User: The target is a sigma-70-like protein from Pseudonocardia, possibly a single domain of it: MVPGARELAGLLRGIRGGDLDALRRLYDATGALVFGTLFTALQDQDRATEATERCFLWLWRTAPSVDSGHPCALTFLLRAVRRELADPPPEP

The starting binder is a nanobody: EVQLLESGGGLVQPGGSLRLSCAASGFIFFISSMSWVRQAPGKGPEWVSGITGFRGRTYYARSVEGRFTISRDNSKNTLYLQMNSLRAEDTAVYYCAKSYYDASSGRWVIFDHRGQGTLVTVSS

Structure prediction before any mutation:
């Protein structure tokens, strides 16, 4: 179940301000959706797990530097997912 | 900056038990995958166990499977390794590390070791 738009906007504001609890709440609420999307594309549970973690770390790192004109955390997460699928990690 | 502080090592007889702890800071612990790595004298580092950030899936080297249990407490930013049925070959300095599982190679990729480690000596 995904939080409503008002709650998502509040979580993103918290994340932009360095509120780690906001990130944890977003992660708890949306982690399964992000994982499922990545798993559908990658067809590998371990790759999807790692990509999920990278998506939320990317959001945390970049949210303060993104223009807040359209602050929807779910849209931000979907952008992270698209980045992961377009540029997978290099092989060892 | 990533900081990791290992503790809980000591001298123990074969068959004994120890519980290692790793206090973590400088990164977002609850979404990070973590590993224990050990280094015996005169040998290279050996991956021992890993735990994912997402849903806490656990993985073990064959040499420790069934004897060691990795766990984490995200509310305390702490990683643990419960070591049971210890053997002389478990003697090593143990390090915790930020890590991830690389599915294409089938191996855990270990980031920098940041702490001094904790010495485990298993001897009669």
């Amino acid at each position: 179940m995904v939080p409503g738009a008002r709650e998502l906007a509040g979580l993103l504001r918290g994340i932009r301000g360095g509120d780690l609890d906001a990130l944890r709440r977003l992660y708890d609420a949306t982690g399964a959706l992000v994982f499922g999307t990545l798993f559908t594309a990658l067809q590998d549970q371990d790759r999807a797990t790692e990509a999920t973690e990278r998506c939320f770390l990317w959001l945390w790192r970049t949210a303060p530097s993104v223009d807040s004109g359209h602050p929807c955390a779910l849209t931000f997460l979907l952008r992270a997912v698209r980045r992961e699928l377009a540029d997978p990690p290099p092989e060892p | 900056e990533v900081q990791l502080l290992e503790s809980g090592g000591g001298l123990v007889q074969p068959g004994g038990s120890l519980r290692l702890s790793c206090a973590a800071s400088g990164f977002i612990f609850f979404i990070s995958s973590m590993s224990w790595v050990r280094q015996a004298p005169g040998k290279g580092p050996e991956w021992v166990s890993g735990i994912t950030g997402f849903r806490g899936r656990t993985y073990y080297a064959r040499s420790v499977e069934g004897r060691f249990t990795i766990s984490r407490d995200n509310s305390k930013n702490t990683l643990y390794l419960q070591m049971n049925s210890l053997r002389a070959e478990d003697t090593a300095v143990y390090y915790c590390a930020k890590s991830y599982y690389d599915a294409s190679s089938g191996r855990w990729v270990i980031f920098d070791h940041r702490g001094q480690g904790t010495l485990v000596t298993v001897s009669s």

Where do they meet?

Model: On a helical face of the target. All structures and binding effects here are computed, not measured. Numbering is sequential along each chain, with no antibody scheme.

In the binder's first loop, CDR1, Ile28, Phe30 and Ile31 cover a hydrophobic patch around target Leu20, Leu23, Tyr27, Leu57 and Trp60. Binder Ser33 and the backbone of CDR2 hydrogen-bond to target Glu53, while CDR2 and CDR3 converge on target Asp46.

User: The first round swaps two binder residues. Is Phe30→Leu/Asp102→Val tolerated without loss of affinity?

Model: No, predicted affinity falls, so the starting design remains the baseline. Phe30 lies against target Leu20, Leu23, Arg24 and Tyr27, while Asp102 has no consistent partner. The variant cannot be placed reliably on the target. Losing the broad aromatic ring is a plausible cause, but neither swap is isolated.

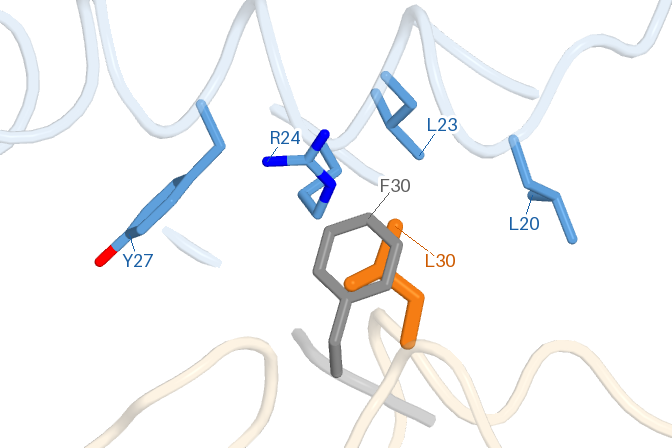
Phe30→Leu, with the old side chain gray, the new one orange, and target Leu20, Leu23, Arg24 and Tyr27 blue. Each close-up shows one of several predicted models, with close polar atoms joined by dashes; the discussion ignores those that don't recur across predictions.

User: What's the effect of Phe54→His on binding?

Model: Neutral, as predicted against this baseline. In CDR2, Phe54 touches target Gly31, Phe35, Thr49 and Thr52. Histidine, a smaller, polar ring, keeps most of that and hydrogen-bonds to target Tyr27. Binder Asn74 and Ser104 also gain contacts, yet there is no net benefit and the swap is not kept.

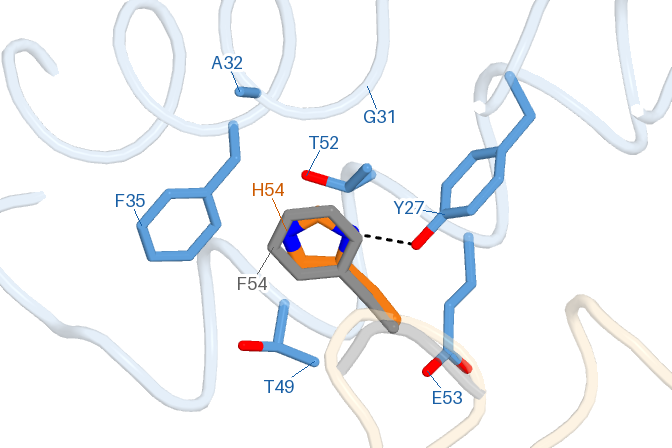
Phe54→His among target Tyr27, Phe35, Thr49, Thr52 and Glu53.

User: How does Arg55→Gln affect the thermodynamic favourability of binding?

Model: It is predicted to be unaffected. Arg55 in CDR2 only grazes target Ala32, and glutamine finds no lasting contact, so the positive charge seems to contribute little. The baseline stands.

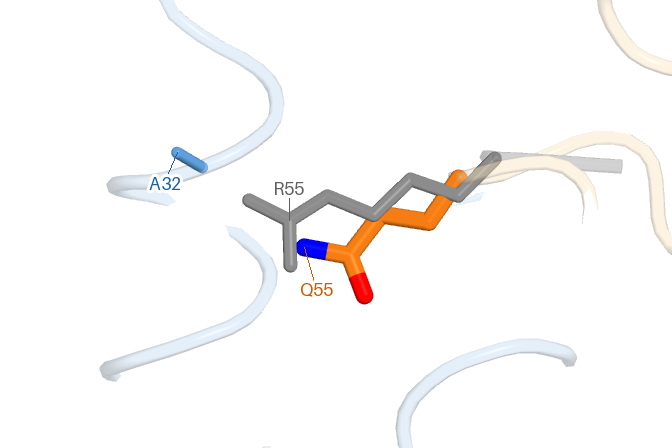
Arg55→Gln near target Ala32.

User: Which direction does affinity move with Gly53→Lys?

Model: Sharply downward in the prediction, so glycine stays. The backbone of binder Gly53 hydrogen-bonds to target Glu53, and with lysine no dependable bound arrangement emerges. A positive charge near glutamate might look attractive, but this spot in CDR2 probably needs glycine's small size or backbone freedom.

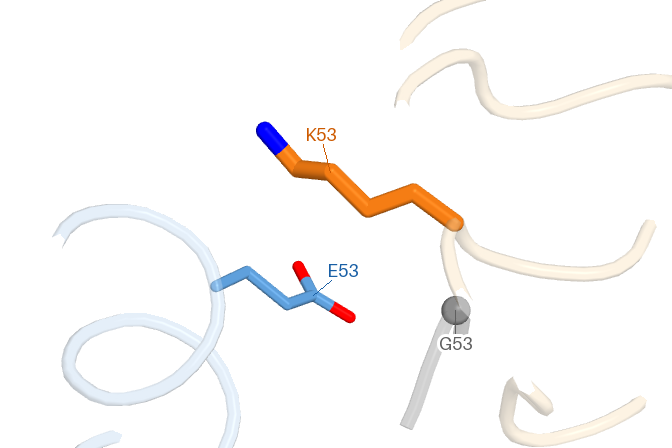
Gly53→Lys beside target Glu53.

User: In what direction, if any, would Tyr100→Phe move binding?

Model: Predicted binding stays put, as does the baseline. Tyr100 in CDR3 brushes target Glu50, and without its hydroxyl the ring rests more fully against that residue. Neither this nor new contacts from binder Phe54 and Asn74 bring an advantage.

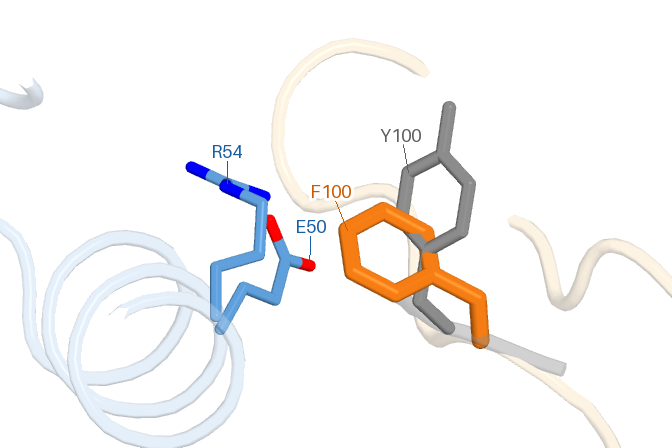
Tyr100→Phe with target Glu50 and Arg54.

User: Classify binding after Tyr101→His as increased, decreased or unchanged.

Model: Unchanged, as modelled. Either ring at this CDR3 position leans on target Asp46, and histidine adds a hydrogen bond to target Glu50. Such a bond may merely replace one to water. Tyrosine stays.

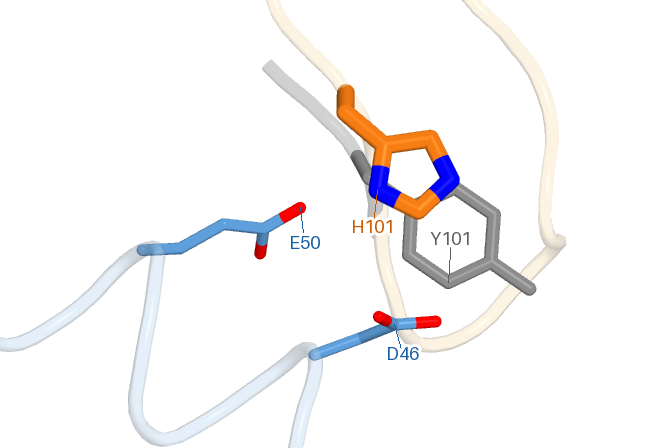
Tyr101→His with target Asp46 and Glu50.

User: Is Ile31→Val tolerated without loss of affinity?

Model: Yes, with predicted affinity unchanged. Ile31 contacts target Tyr27, Phe56 and Leu57. Valine, a carbon shorter, no longer reaches Phe56, which suggests that contact is dispensable. The baseline keeps isoleucine.

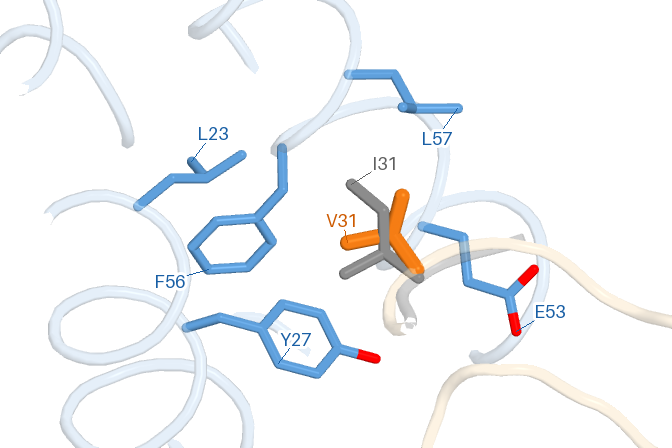
Ile31→Val near target Tyr27, Phe56 and Leu57.

User: What does Ile31→Asn do to binding?

Model: Nothing, by the prediction. Asparagine still meets target Tyr27, but trades the hydrophobic contacts with Phe56 and Leu57 for a hydrogen bond to the backbone of target Glu53. Binder Phe54 also loses target Thr49. Position 31 apparently accepts polar as well as greasy side chains, and the baseline holds.

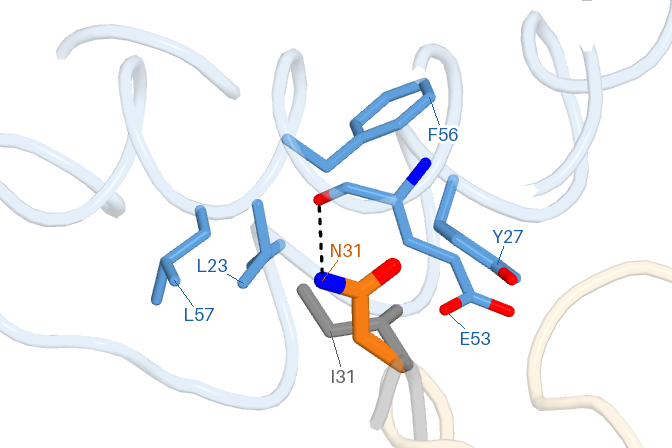
Ile31→Asn near target Tyr27, Glu53, Phe56 and Leu57.

User: How is the favourability of binding affected by Ile28→Pro?

Model: It is predicted to go up, and this becomes the baseline. Proline meets the same target residues as isoleucine: Leu20, Leu23, Leu57 and Trp60. Elsewhere, binder Phe54 gains target Tyr27, while binder Phe30 and Arg57 lose target Leu20 and Gln45, respectively. These shifts do not clearly explain the gain. Proline restricts the backbone, so it may hold CDR1 in a shape that suits the patch.

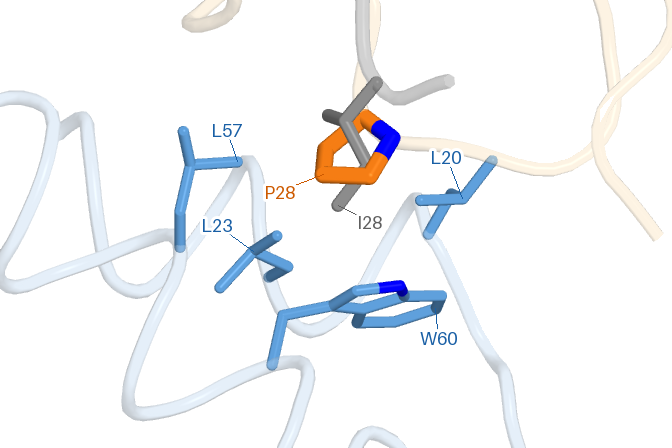
Ile28→Pro against target Leu20, Leu23, Leu57 and Trp60.

User: Which way does affinity move with Asp102→Tyr?

Model: Nowhere, as computed. In this baseline, Asp102 of CDR3 sits near target Glu50, another negative charge. Tyrosine removes that pairing and touches target Pro92, while binder Ser104 hydrogen-bonds to target Glu91. The repulsion may simply be weak, and the swap is not adopted.

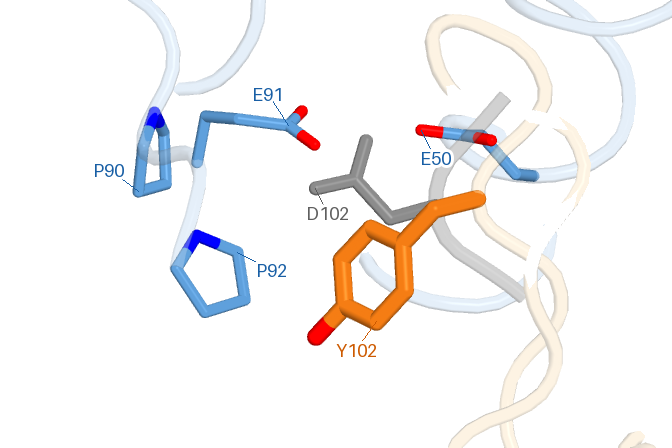
Asp102→Tyr with target Glu50, Pro90, Glu91 and Pro92.

User: In what direction, if any, would Ser32→Gly/Arg107→Ser move binding?

Model: Downward in the prediction, so both are dropped. Ser32 in CDR1 skims target Glu53 and Leu57, whereas glycine has no regular partner, nor does either residue at binder position 107. Binder Pro28 also loses target Leu57, and binder Phe54 loses target Thr49. Glycine might loosen CDR1, but this round cannot separate the swaps.

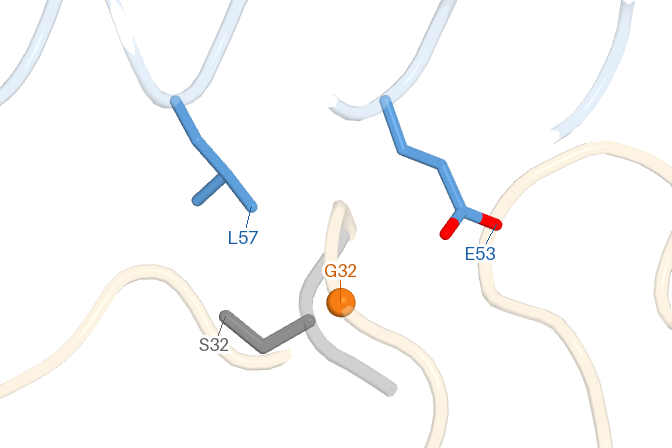
Ser32→Gly near target Glu53 and Leu57.

User: Classify binding with Phe27→Tyr/Ala103→Met: increased, decreased or unchanged?

Model: Predicted binding is unchanged. Either ring at binder position 27 only grazes target Leu20. In CDR3, Ala103 contacts target Asp46 and Arg47, and its backbone bonds to target Glu50. Methionine lies against Asp46 and Glu50 without that bond, and binder Asp102 is no longer close to Glu50. Gains and losses may cancel, and neither swap is kept.

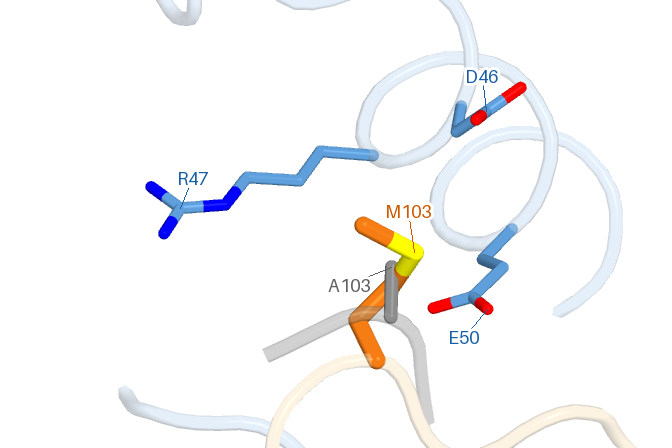
Ala103→Met beside target Asp46, Arg47 and Glu50.

User: Is Arg55→Leu tolerated without loss of affinity?

Model: Yes, with modelled affinity about the same. Arginine makes glancing contact with target Phe35, Gln45 and Thr49, while leucine settles against Phe35. That hydrophobic pairing makes chemical sense but does not displace the baseline.

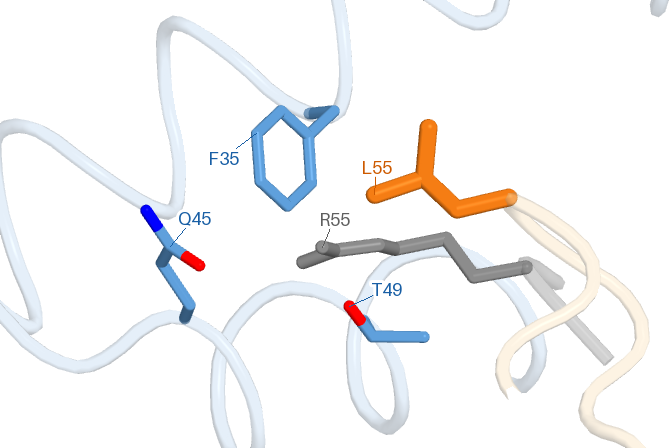
Arg55→Leu with target Phe35, Gln45 and Thr49.

User: What's the predicted effect of Arg107→Lys?

Model: Neutral. The swap preserves the charge at a CDR3 position where neither side chain consistently reaches the target. Arginine stays.

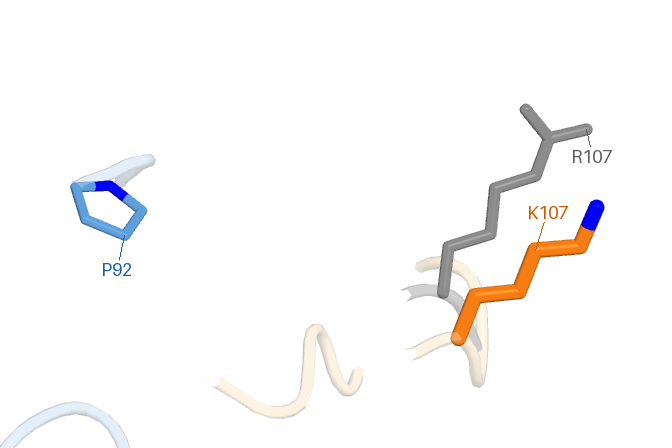
Arg107→Lys with target Pro92.

User: How does Phe54→Arg affect the favourability of binding?

Model: It is computed to be unaffected. Arginine keeps target Tyr27 and makes a backbone hydrogen bond to target Glu53, but gives up target Phe35, Thr49 and Thr52. Binder Ser33 also loses its bond to Glu53. The contacts do not explain why this costs so little. The baseline is unchanged.

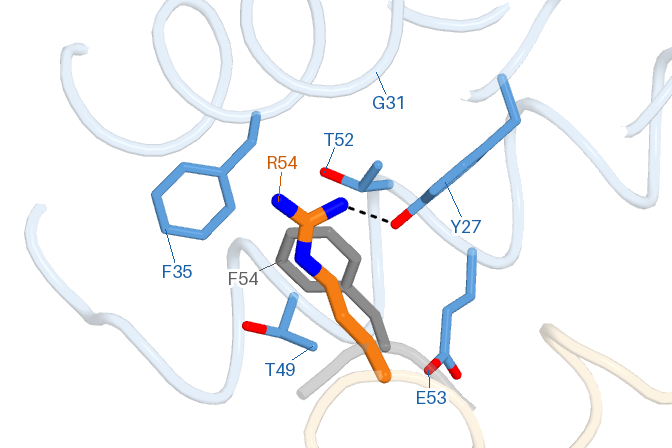
Phe54→Arg among target Tyr27, Phe35, Thr49, Thr52 and Glu53.

User: Which direction does affinity move with Pro28→Ile/Arg55→Gly?

Model: Downward, as predicted, so the baseline holds. Isoleucine retains target Leu20, Leu23 and Trp60 but misses Leu57, and glycine loses arginine's light contacts. Binder Phe30 and Arg57 regain target Leu20 and Gln45. Removing proline probably contributes, since introducing it alone helps, though glycine could add a cost of its own.

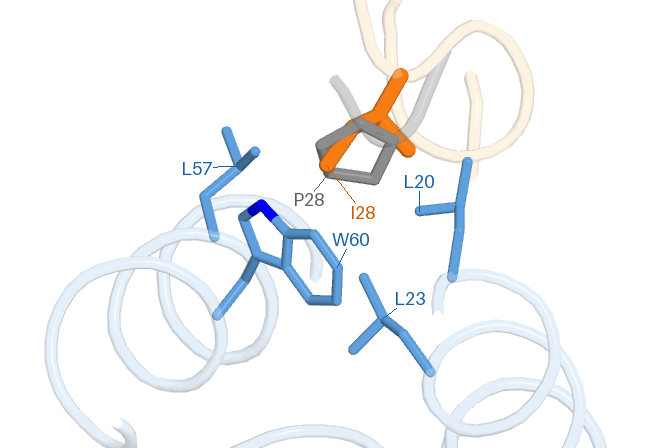
Pro28→Ile with target Leu20, Leu23, Leu57 and Trp60.

User: In what direction, if any, would Phe54→His move binding from the current baseline?

Model: Upward in the prediction, making a new baseline. Histidine preserves phenylalanine's contacts with target Tyr27, Phe35, Thr49 and Thr52 and adds a hydrogen bond to Tyr27. The same swap forms that bond in the starting design without benefit, so the bond alone is no explanation. The gain seems to depend on binder Pro28, perhaps through how the loops sit together.

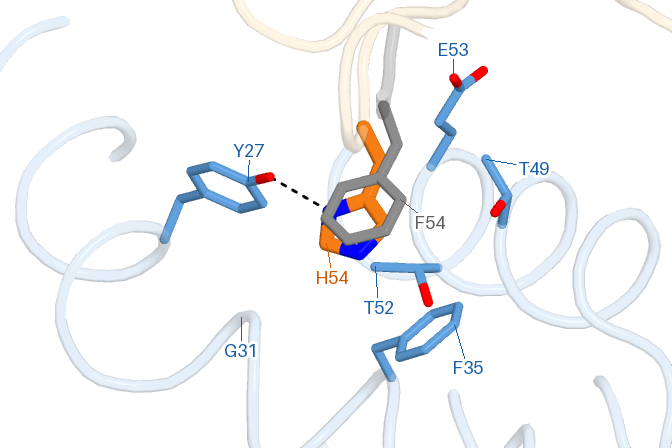
Phe54→His with target Tyr27, Phe35, Thr49 and Thr52.

User: Classify binding after Arg55→Leu/Ser104→Asn as increased, decreased or unchanged.

Model: Increased, as modelled, and both swaps are kept. Leucine rests on target Phe35, as arginine does in this baseline. In CDR3, Ser104 has no stable partner, whereas the longer asparagine hydrogen-bonds to target Arg47. Leucine's neutral round alone points toward asparagine, but that comparison lacks binder His54, so the credit remains uncertain.

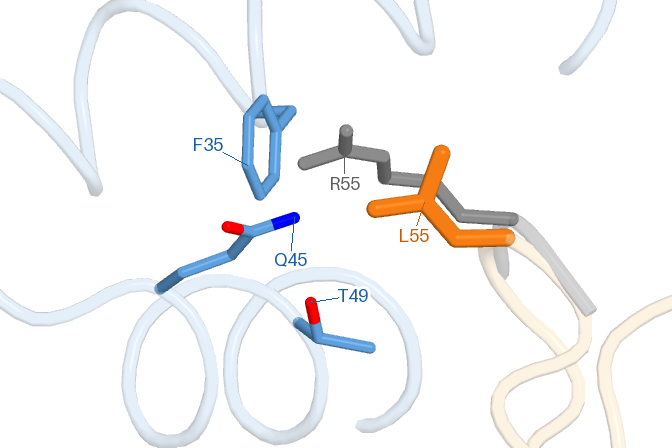
Arg55→Leu beside target Phe35, Gln45 and Thr49.

User: Which design is best overall?

Model: The one carrying Ile28→Pro/Phe54→His/Arg55→Leu/Ser104→Asn. It is predicted to bind far better than the start, with moderate confidence in the modelled interface.

Its sequence is: EVQLLESGGGLVQPGGSLRLSCAASGFPFFISSMSWVRQAPGKGPEWVSGITGHLGRTYYARSVEGRFTISRDNSKNTLYLQMNSLRAEDTAVYYCAKSYYDANSGRWVIFDHRGQGTLVTVSS

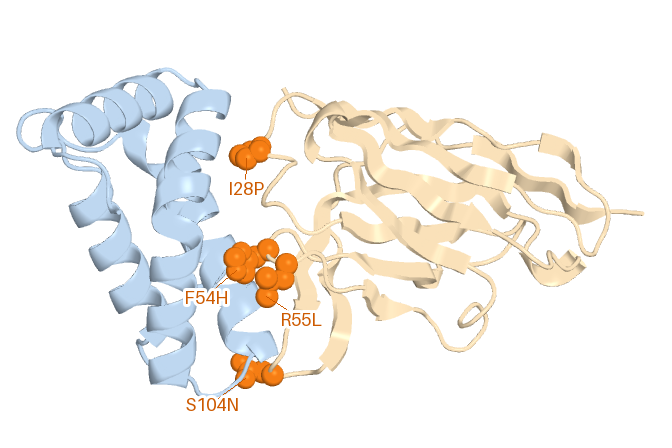
The final complex, with the target pale blue, the binder pale orange, and side chains that differ from the start as orange spheres.

User: What does this target want from a binder?

Model: The predictions favour hydrophobic cover from CDR1, with proline at binder position 28 against target Leu20, Leu23, Leu57 and Trp60, and probably an aromatic ring at 30. Position 31 accepts isoleucine, valine or asparagine.

Around the target's acidic residues, the favoured design keeps polar partners. Binder Ser33 and the Gly53 backbone bond to target Glu53, while binder Arg57 and Tyr59 give target Asp46 a salt bridge and a hydrogen bond. Of these, only Gly53 is tested by a swap.

With Pro28 present, the predictions prefer histidine at binder position 54, where it both nestles against target Tyr27 and bonds to it. They also favour leucine at 55, on target Phe35, paired with asparagine at 104, reaching target Arg47.

They argue most strongly against lysine in place of binder Gly53, and also against the pairs Phe30→Leu/Asp102→Val, Ser32→Gly/Arg107→Ser and Pro28→Ile/Arg55→Gly. An extra contact often leaves predicted binding unchanged, and a neutral swap can be worth revisiting once the baseline changes.